# Fitting an antibody to the helical face of CyaY

How does an antibody hold a surface where small, greasy side chains sit among arginines and glutamates? Covering the nonpolar parts releases water, but covering a charge is costly unless it finds a partner. That was the problem posed by a largely helical site on the iron donor protein CyaY, from an unclassified Acidobacteriota bacterium.

The target: MTEQQFRLEAGRALGEALRALVPLAERRGFDLDLQDGVLQLVFDSPAPAKFVASPHGPARQIWISALGRTYRLAWNAEASAFALEGEALPALLERLTLDFLDRHPG

The starting antibody Fv: VH: QVQLVQSGAEVKKPGSSVKVSCKASGGTFRKYAYSWVRQAPGQGLEWMGGIFPKYGLINYAQKFQGRVTITADESTSTAYMELSSLRSEDTAVYYCARDKFMEEYLDFWGQGTLVTVSS VL: DIVMTQSPDSLAVSLGERATINCKSSQSLYYSLRKKNLLAWYQQKPGQPPKLLIYWASTRDSGVPDRFSGSGSGTDFTLTISSLQAEDVAVYYCQQSVRLTLTFGQGTKVEIK

Predicted complex (target, then binder):
Amino acid sequence: MTEQQFRLEAGRALGEALRALVPLAERRGFDLDLQDGVLQLVFDSPAPAKFVASPHGPARQIWISALGRTYRLAWNAEASAFALEGEALPALLERLTLDFLDRHPG
Amino acid sequence: QVQLVQSGAEVKKPGSSVKVSCKASGGTFRKYAYSWVRQAPGQGLEWMGGIFPKYGLINYAQKFQGRVTITADESTSTAYMELSSLRSEDTAVYYCARDKFMEEYLDFWGQGTLVTVSS
Amino acid sequence: DIVMTQSPDSLAVSLGERATINCKSSQSLYYSLRKKNLLAWYQQKPGQPPKLLIYWASTRDSGVPDRFSGSGSGTDFTLTISSLQAEDVAVYYCQQSVRLTLTFGQGTKVEIK
Repeated sequence: MTEQQFRLEAGRALGEALRALVPLAERRGFDLDLQDGVLQLVFDSPAPAKFVASPHGPARQIWISALGRTYRLAWNAEASAFALEGEALPALLERLTLDFLDRHPG
Repeated sequence: QVQLVQSGAEVKKPGSSVKVSCKASGGTFRKYAYSWVRQAPGQGLEWMGGIFPKYGLINYAQKFQGRVTITADESTSTAYMELSSLRSEDTAVYYCARDKFMEEYLDFWGQGTLVTVSS
Repeated sequence: DIVMTQSPDSLAVSLGERATINCKSSQSLYYSLRKKNLLAWYQQKPGQPPKLLIYWASTRDSGVPDRFSGSGSGTDFTLTISSLQAEDVAVYYCQQSVRLTLTFGQGTKVEIK
């Protein structure tokens, strides 16, 4: 995929991930922010934390930084989605978010 | 009761711009996304773009990229669509429609605004 | 963009008879995170704005008569009017919302035969 195609698809994927996460953010009380092509999930509870999802042009990937790890999602043409081991961007972010929220008793 | 009320019909010359308003009432404005859909005479529905005011998410159909600007004013509960460099092919009824952010379909539509582009 | 193709472009049906409209998408509309097919049907009567009939492929919107039903999954969907009434003369559109770029089918005109 070309650089221009990557920028287009990454922007679409991050916007779609934001839309998909809105119900969880409203229900669990964390913030969502998409500025300059960077999606952030910002948590105050159970502890201060931030997940960042951003495009990485040279690799043609979306990278997620969460809980001390980096997840590198490559474009899957059959699924028309950025994915890691078959897990698409919105699903991966939701799973990481629920793992974080549910594993930190107050 | 949810209501979307659009601004009145307009007649425009080629090369000019039009700005159509869509005032929402009967709900919490920022909790919904708003789409703009047009329909040329005798033609089908064509999505132009949309805005999700709470998150500032704005998306445009590629066909209109560079000519359309969609904005929202939360203080007046009003969405706007501005189309520039008008051509005769832009003669259409322009609708605004509401998307309930968790259900992803257009549940309420404005009455439509006829924009006529003629010399 | 996901291309939505309806068939037929128009049909004429006798009062009280069954009308069937098909919609095909260029990509699956099944959204695994929500476990729904994100396909909606709209009715547009002459001189009126579109009105939502069906969402999530098969769920009727409030106030829509039960003669309207939606079915299908993946890429193939159907709107059925089980017993056509005079007030059902309209153009019907399918629409996907799997992507942020929404797309409509070209429309199917339903007339009384």

All structures and outcomes here were predicted by a model, and none was measured. Numbering runs sequentially along each chain. Antibody residues are marked heavy-chain or light-chain, and unmarked residues belong to the target. Each design was built on, and compared with, the best design so far.

## Design 1

We begin with heavy-chain M102I plus light-chain Y31L. The methionine had rested on P23, the tyrosine on A20. So here's the deal with this variant: it was predicted to bind worse.

Isoleucine reached both V22 and P23, but leucine found no lasting contact, and heavy-chain K54 and Y55 lost their polar links to E26. Perhaps covering little A20 took a broad ring.

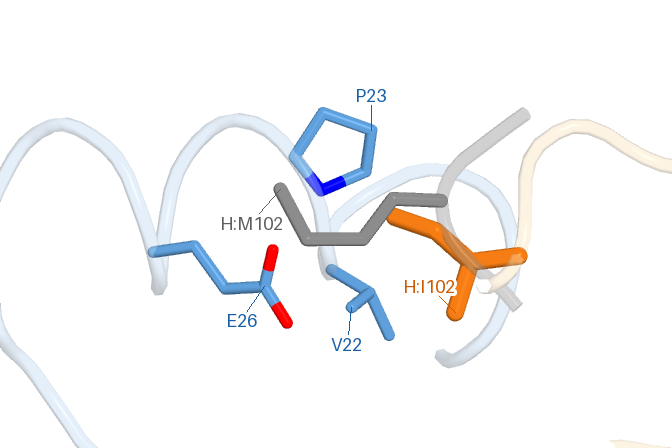
Heavy-chain M102I near V22, P23 and E26, with the old binder laid onto the new pose (old side chain gray, new one orange, target residues blue). Here and below, any dashes link polar atoms that lie close in one sampled model; the text counts only contacts that most of the models share.

## Design 2

Next came heavy-chain Y55W+L57S plus light-chain R99N. The tyrosine had lain against L18, V22 and L32 and hydrogen-bonded to E26. The leucine had grazed G15, L18 and L34, while the arginine paired with E9 and E16. Due to these swaps, the predicted interaction was badly undermined.

The model could not place the antibody reliably, so contacts offered no explanation. Crowding by tryptophan or the lost positive charge could have contributed.

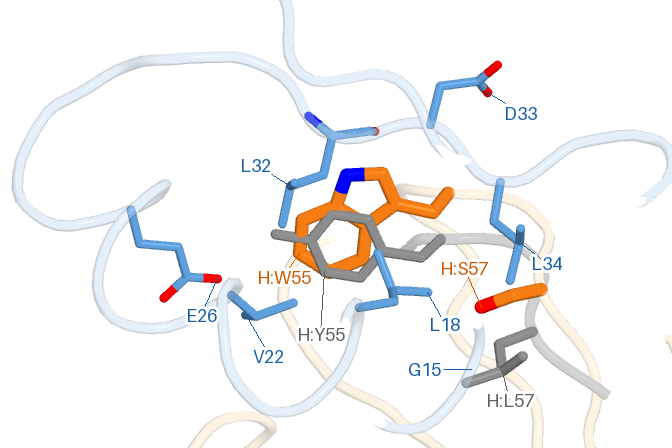
Heavy-chain Y55W+L57S, with G15, L18, V22, E26 and L32 to L34.

## Design 3

This design combined heavy-chain E104M with light-chain Y31F+L33H. The glutamate had formed a salt bridge with R19, the tyrosine had covered A20, and the leucine had touched P90, A91 and E94. With these swaps, the binder was predicted to grip about the same, so the starting design stayed.

Methionine still leaned on R19, phenylalanine kept A20, and histidine traded the nonpolar patch for a hydrogen bond to E94. The R19 salt bridge looked dispensable, unless another change compensated.

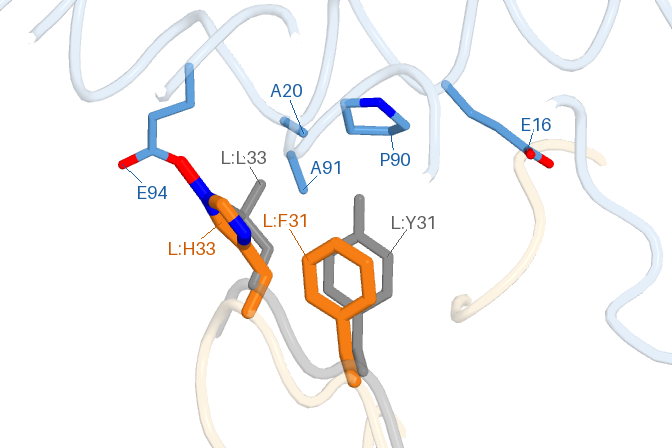
Light-chain L33H+Y31F, with E16, A20, P90, A91 and E94.

## Design 4

In heavy-chain F52Y+L57N, the old phenylalanine had pressed on V22 and the leucine had skimmed G15, L18 and L34. Here's the deal: predicted binding was far worse.

No trustworthy complex emerged. Both swaps added polar groups beside a greasy surface, where shedding their water may have been costly.

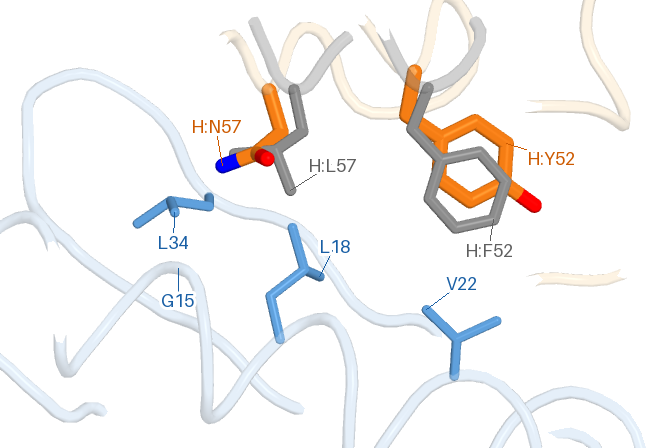
Heavy-chain L57N+F52Y, with G15, L18, V22 and L34.

## Design 5

Heavy-chain Y55N came with light-chain Y31F+L100D. The tyrosines had covered the L18, V22 and L32 patch and A20, respectively, and the leucine had lain along G15, E16 and R19. Due to this combination, the modelled interaction was severely weakened.

Again the placement was uncertain. Asparagine was probably too small for the patch, and aspartate would have brought negative charge toward E16.

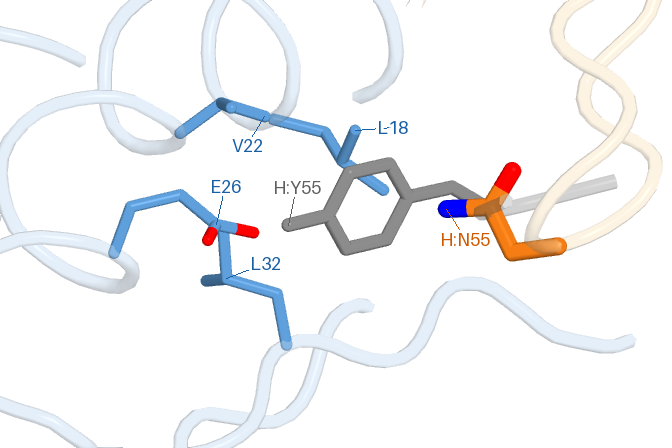
Heavy-chain Y55N, laid onto the earlier design's pose, with L18, V22, E26 and L32.

## Design 6

Now consider heavy-chain F52M+K100H+M102I. Phenylalanine had touched V22 and methionine P23, while lysine had no stable partner. With these swaps, the binder was predicted to grip better, and it became the best design so far.

The new methionine settled against R19, isoleucine spanned V22 and P23, and histidine stayed unengaged. Heavy-chain L57 also closed onto G15. Better nonpolar fit was a plausible reason, although heavy-chain M102I had also appeared in the weaker design 1 and could not be credited alone.

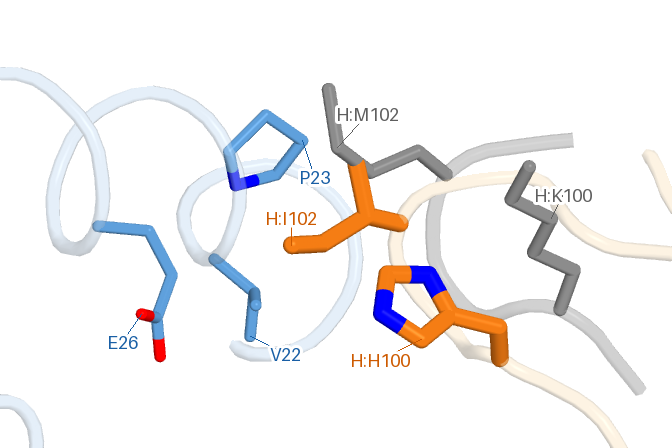
Heavy-chain M102I+K100H, with V22, P23 and E26.

## Design 7

Heavy-chain I102T+E104F replaced the isoleucine on V22 and P23 and the glutamate paired with R19. So here's the deal with this variant: it was predicted to bind better, and both swaps were carried forward.

Threonine, branched like isoleucine, kept the same contacts. Phenylalanine lay against R19, and heavy-chain F101 shifted onto L18 and R19. Arginine's long stem and flat charged tip both suit an aromatic neighbor, which may have outweighed the lost salt bridge.

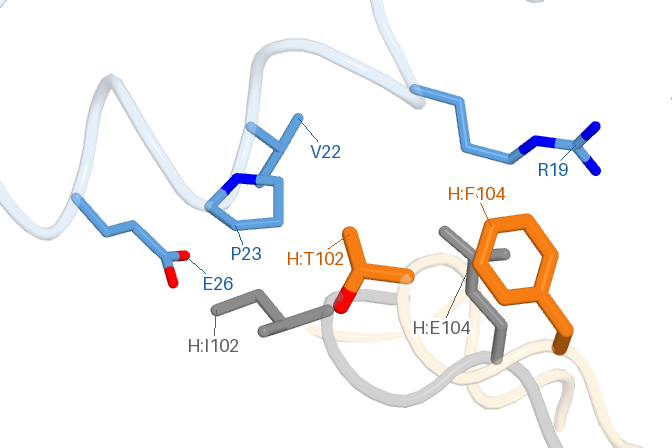
Heavy-chain I102T+E104F, with R19, V22, P23 and E26.

## Design 8

Heavy-chain F101I+F104V plus light-chain R99E changed both rings on R19, the first of which also touched L18, and the arginine paired with E16. Due to these swaps, the predicted interaction was undermined.

Isoleucine moved to V22 and valine scarcely reached R19. Glutamate made a backbone hydrogen bond to R19, but the E16 salt bridge was gone. Thinner coverage and an acid near E16 were both plausible causes.

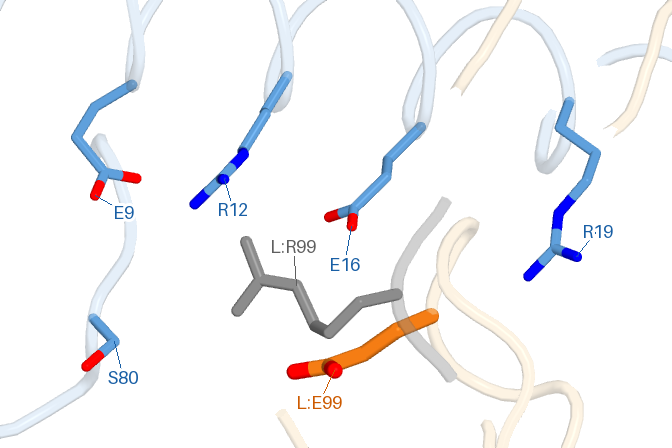
Light-chain R99E, with E9, R12, E16, R19 and S80.

## Design 9

In heavy-chain Y55H+F101R, the tyrosine had covered L18, V22 and L32, and the phenylalanine L18 and R19. With this pair, the binder's predicted grip was about the same, and design 7 remained the reference.

Histidine held the same patch and added hydrogen bonds to the backbone of L32 and L34. Arginine turned toward V22 and formed a salt bridge with E26. The new polar bonds may only have repaid the cost of leaving water.

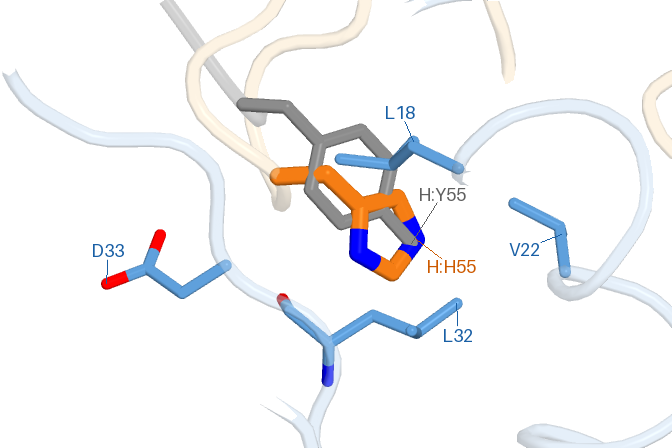
Heavy-chain Y55H, with L18, V22, L32 and D33.

## Design 10

Heavy-chain Y55E plus light-chain R99Y replaced that same tyrosine and the arginine partner of E16. The deal here: the variant was predicted to bind far worse.

The model settled on no dependable arrangement. Presumably an acid suited the greasy patch poorly, and tyrosine could not balance the charge of E16.

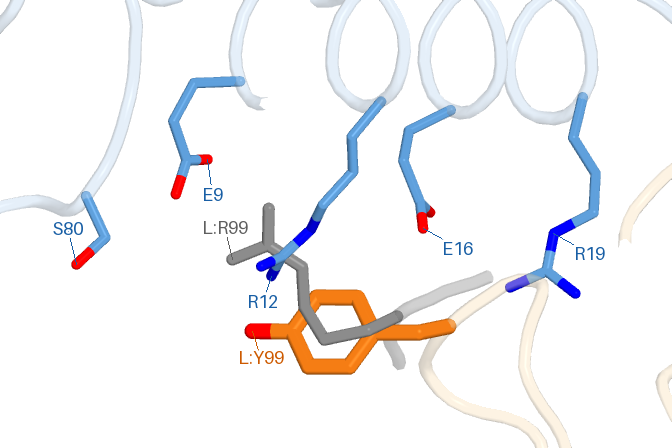
Light-chain R99Y, with E9, R12, E16, R19 and S80.

## Design 11

Next was light-chain V98Y+L100E. Valine's backbone had hydrogen-bonded to R19, and leucine had lain across G15, E16 and R19. Due to this pair, the computed interaction was weakened.

Tyrosine made no persistent contact. Glutamate hydrogen-bonded to E16 but gave up the packing on G15 and R19. Glycine leaves the helix backbone exposed, and a nonpolar side chain probably covered it better.

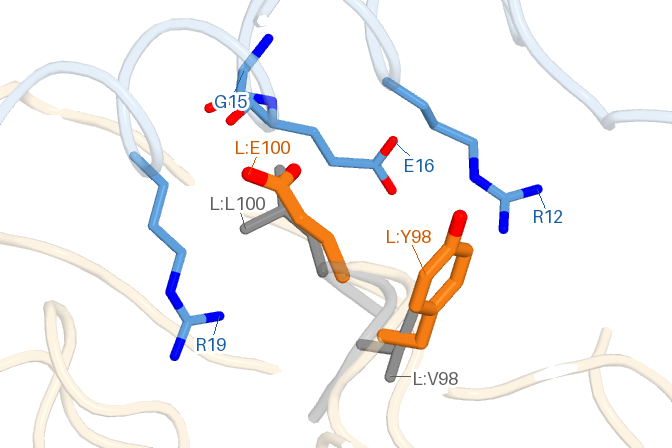
Light-chain L100E+V98Y, with R12, G15, E16 and R19.

## Design 12

Light-chain S97R+L100I changed that leucine again, along with a serine whose backbone bonded to R19. With these swaps, the binder was expected to grip about the same, and neither was kept.

Isoleucine covered R12, G15 and E16, preserving the nonpolar contact. Arginine retained the backbone bond but put a like charge near R19, possibly offsetting gains elsewhere.

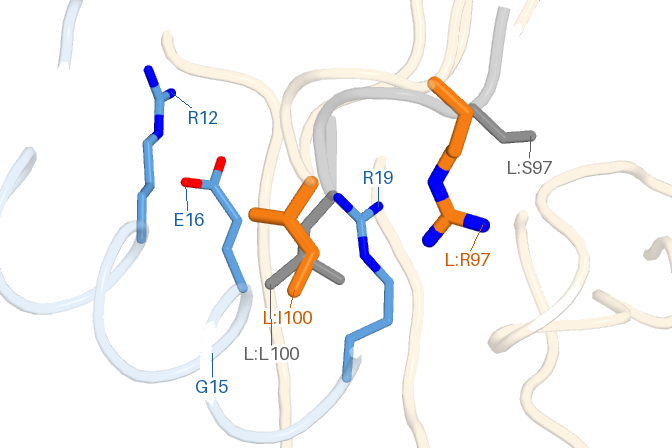
Light-chain L100I+S97R, with R12, G15, E16 and R19.

## Design 13

Heavy-chain F101L came with light-chain Y31F+R34E. The phenylalanine had rested on L18 and R19, the tyrosine now only brushed A20, and the arginine had no regular partner. So here's the deal: predicted binding was better, making this the best design so far.

Glutamate lay against P23 and formed a salt bridge with R27, while the new phenylalanine settled on A20. Leucine only grazed V22 and P23, but heavy-chain F104 extended onto P23. Matching the charge of R27 was an appealing explanation, though that swap was never tested alone.

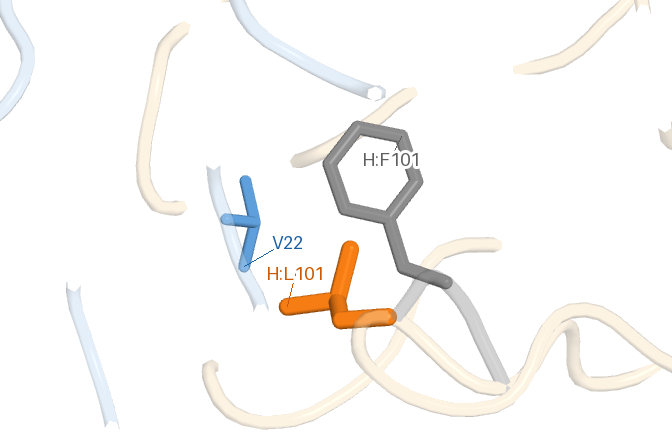
Heavy-chain F101L near V22, with the old binder laid onto the new pose.

## Design 14

Heavy-chain L57P plus light-chain F31H+L33I altered, in order, the contacts with G15, with A20, and with A20, P90 and E94. Due to these swaps, the predicted interaction was undermined.

Proline lost G15, and nearby heavy-chain Y55 left L18, perhaps because proline constrained the loop. Histidine kept A20, but isoleucine reached only P90 and E94.

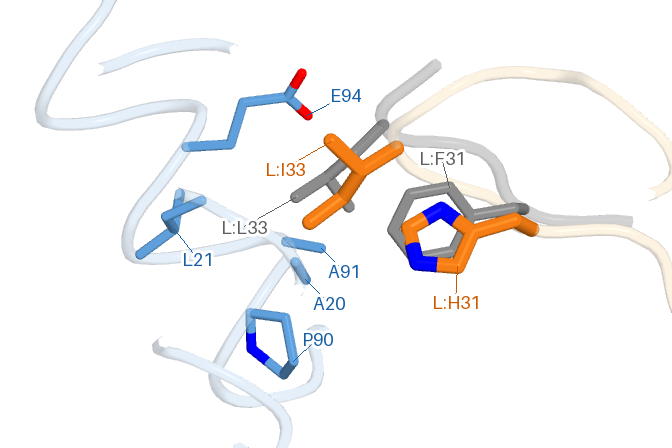
Light-chain L33I+F31H, with A20, L21, P90, A91 and E94.

## Design 15

Heavy-chain T102M plus light-chain F31S+L33T replaced the threonine on P23 and E26 and both residues covering A20. With these swaps, the binder was predicted to grip worse.

Methionine kept threonine's contacts, and the new threonine held P90 and E94. However, neither smaller light-chain residue reached A20, and the R27 salt bridge disappeared. Either loss could have mattered.

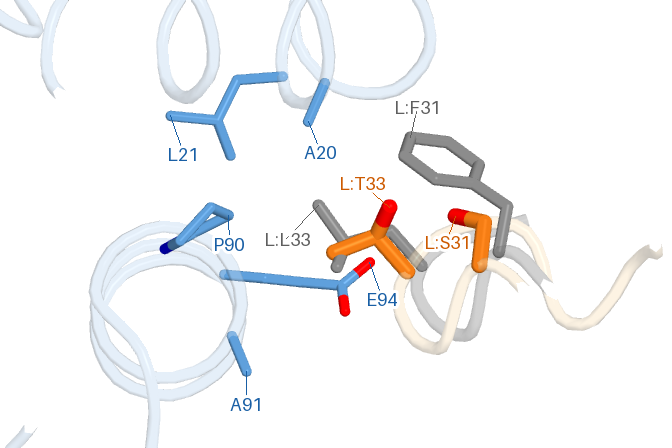
Light-chain L33T+F31S, with A20, L21, P90, A91 and E94.

## Design 16

Heavy-chain T102M+F104E plus light-chain F31Y restored starting residues. Threonine had touched P23 and E26, the heavy-chain ring R19 and P23, and the light-chain ring A20. Here's the deal with this variant: it was predicted to bind far worse.

Methionine and tyrosine kept their predecessors' contacts. Glutamate regained the R19 salt bridge but not the ring's packing, and the R27 bridge vanished again. Together with design 7, this suggested that covering R19 was worth more than pairing with it.

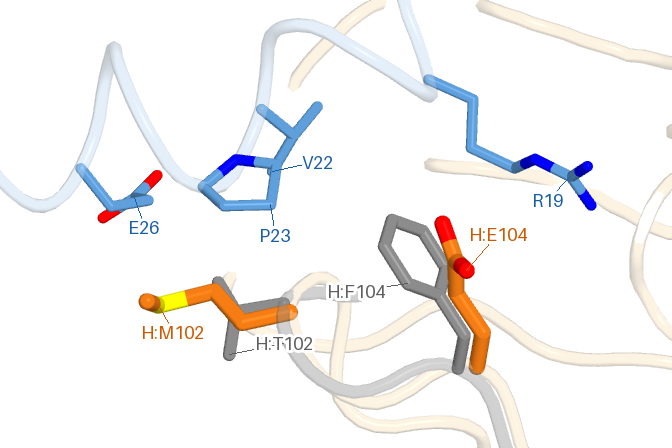
Heavy-chain T102M+F104E, with R19, V22, P23 and E26.

## What this target wants

The overall best was design 13, carrying heavy-chain F52M+K100H+F101L+M102T+E104F and light-chain Y31F+R34E. It was predicted to bind far better than the start, with a confidently modelled interface.

Its sequence: VH: QVQLVQSGAEVKKPGSSVKVSCKASGGTFRKYAYSWVRQAPGQGLEWMGGIMPKYGLINYAQKFQGRVTITADESTSTAYMELSSLRSEDTAVYYCARDHLTEFYLDFWGQGTLVTVSS VL: DIVMTQSPDSLAVSLGERATINCKSSQSLYFSLEKKNLLAWYQQKPGQPPKLLIYWASTRDSGVPDRFSGSGSGTDFTLTISSLQAEDVAVYYCQQSVRLTLTFGQGTKVEIK

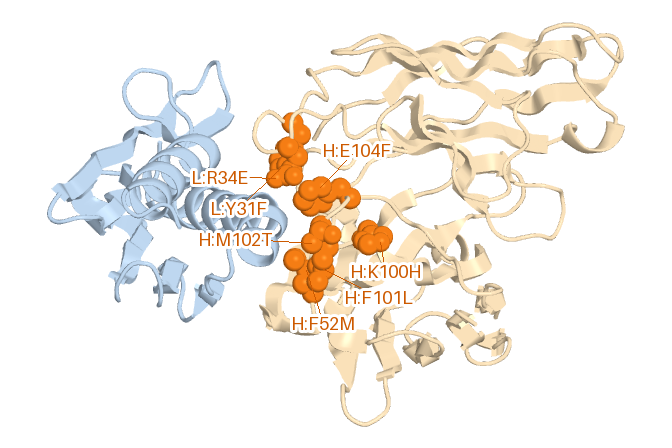
The whole final complex, target pale blue and binder pale orange, with side chains that differ from the start as orange spheres.

Because the swaps came in groups, each preference remains an inference. The predictions favored nonpolar cover along the helix: heavy-chain M52 and F104 on R19, a compact residue such as heavy-chain T102 on P23, and light-chain F31 and L33 around A20. Near G15, they favored leucine at heavy-chain 57 and leucine or isoleucine at light-chain 100. The L18, V22 and L32 patch suited a modest ring, tyrosine or histidine, at heavy-chain 55.

Around that core, the favored design matched charges: light-chain R99 with E16, heavy-chain K54 with E26, and light-chain E34 with R27. The predictions argued against acids at light-chain 99 and 100, against tryptophan, asparagine or glutamate at heavy-chain 55, against polar residues or proline at heavy-chain 57, and against leaving A20 or R19 uncovered.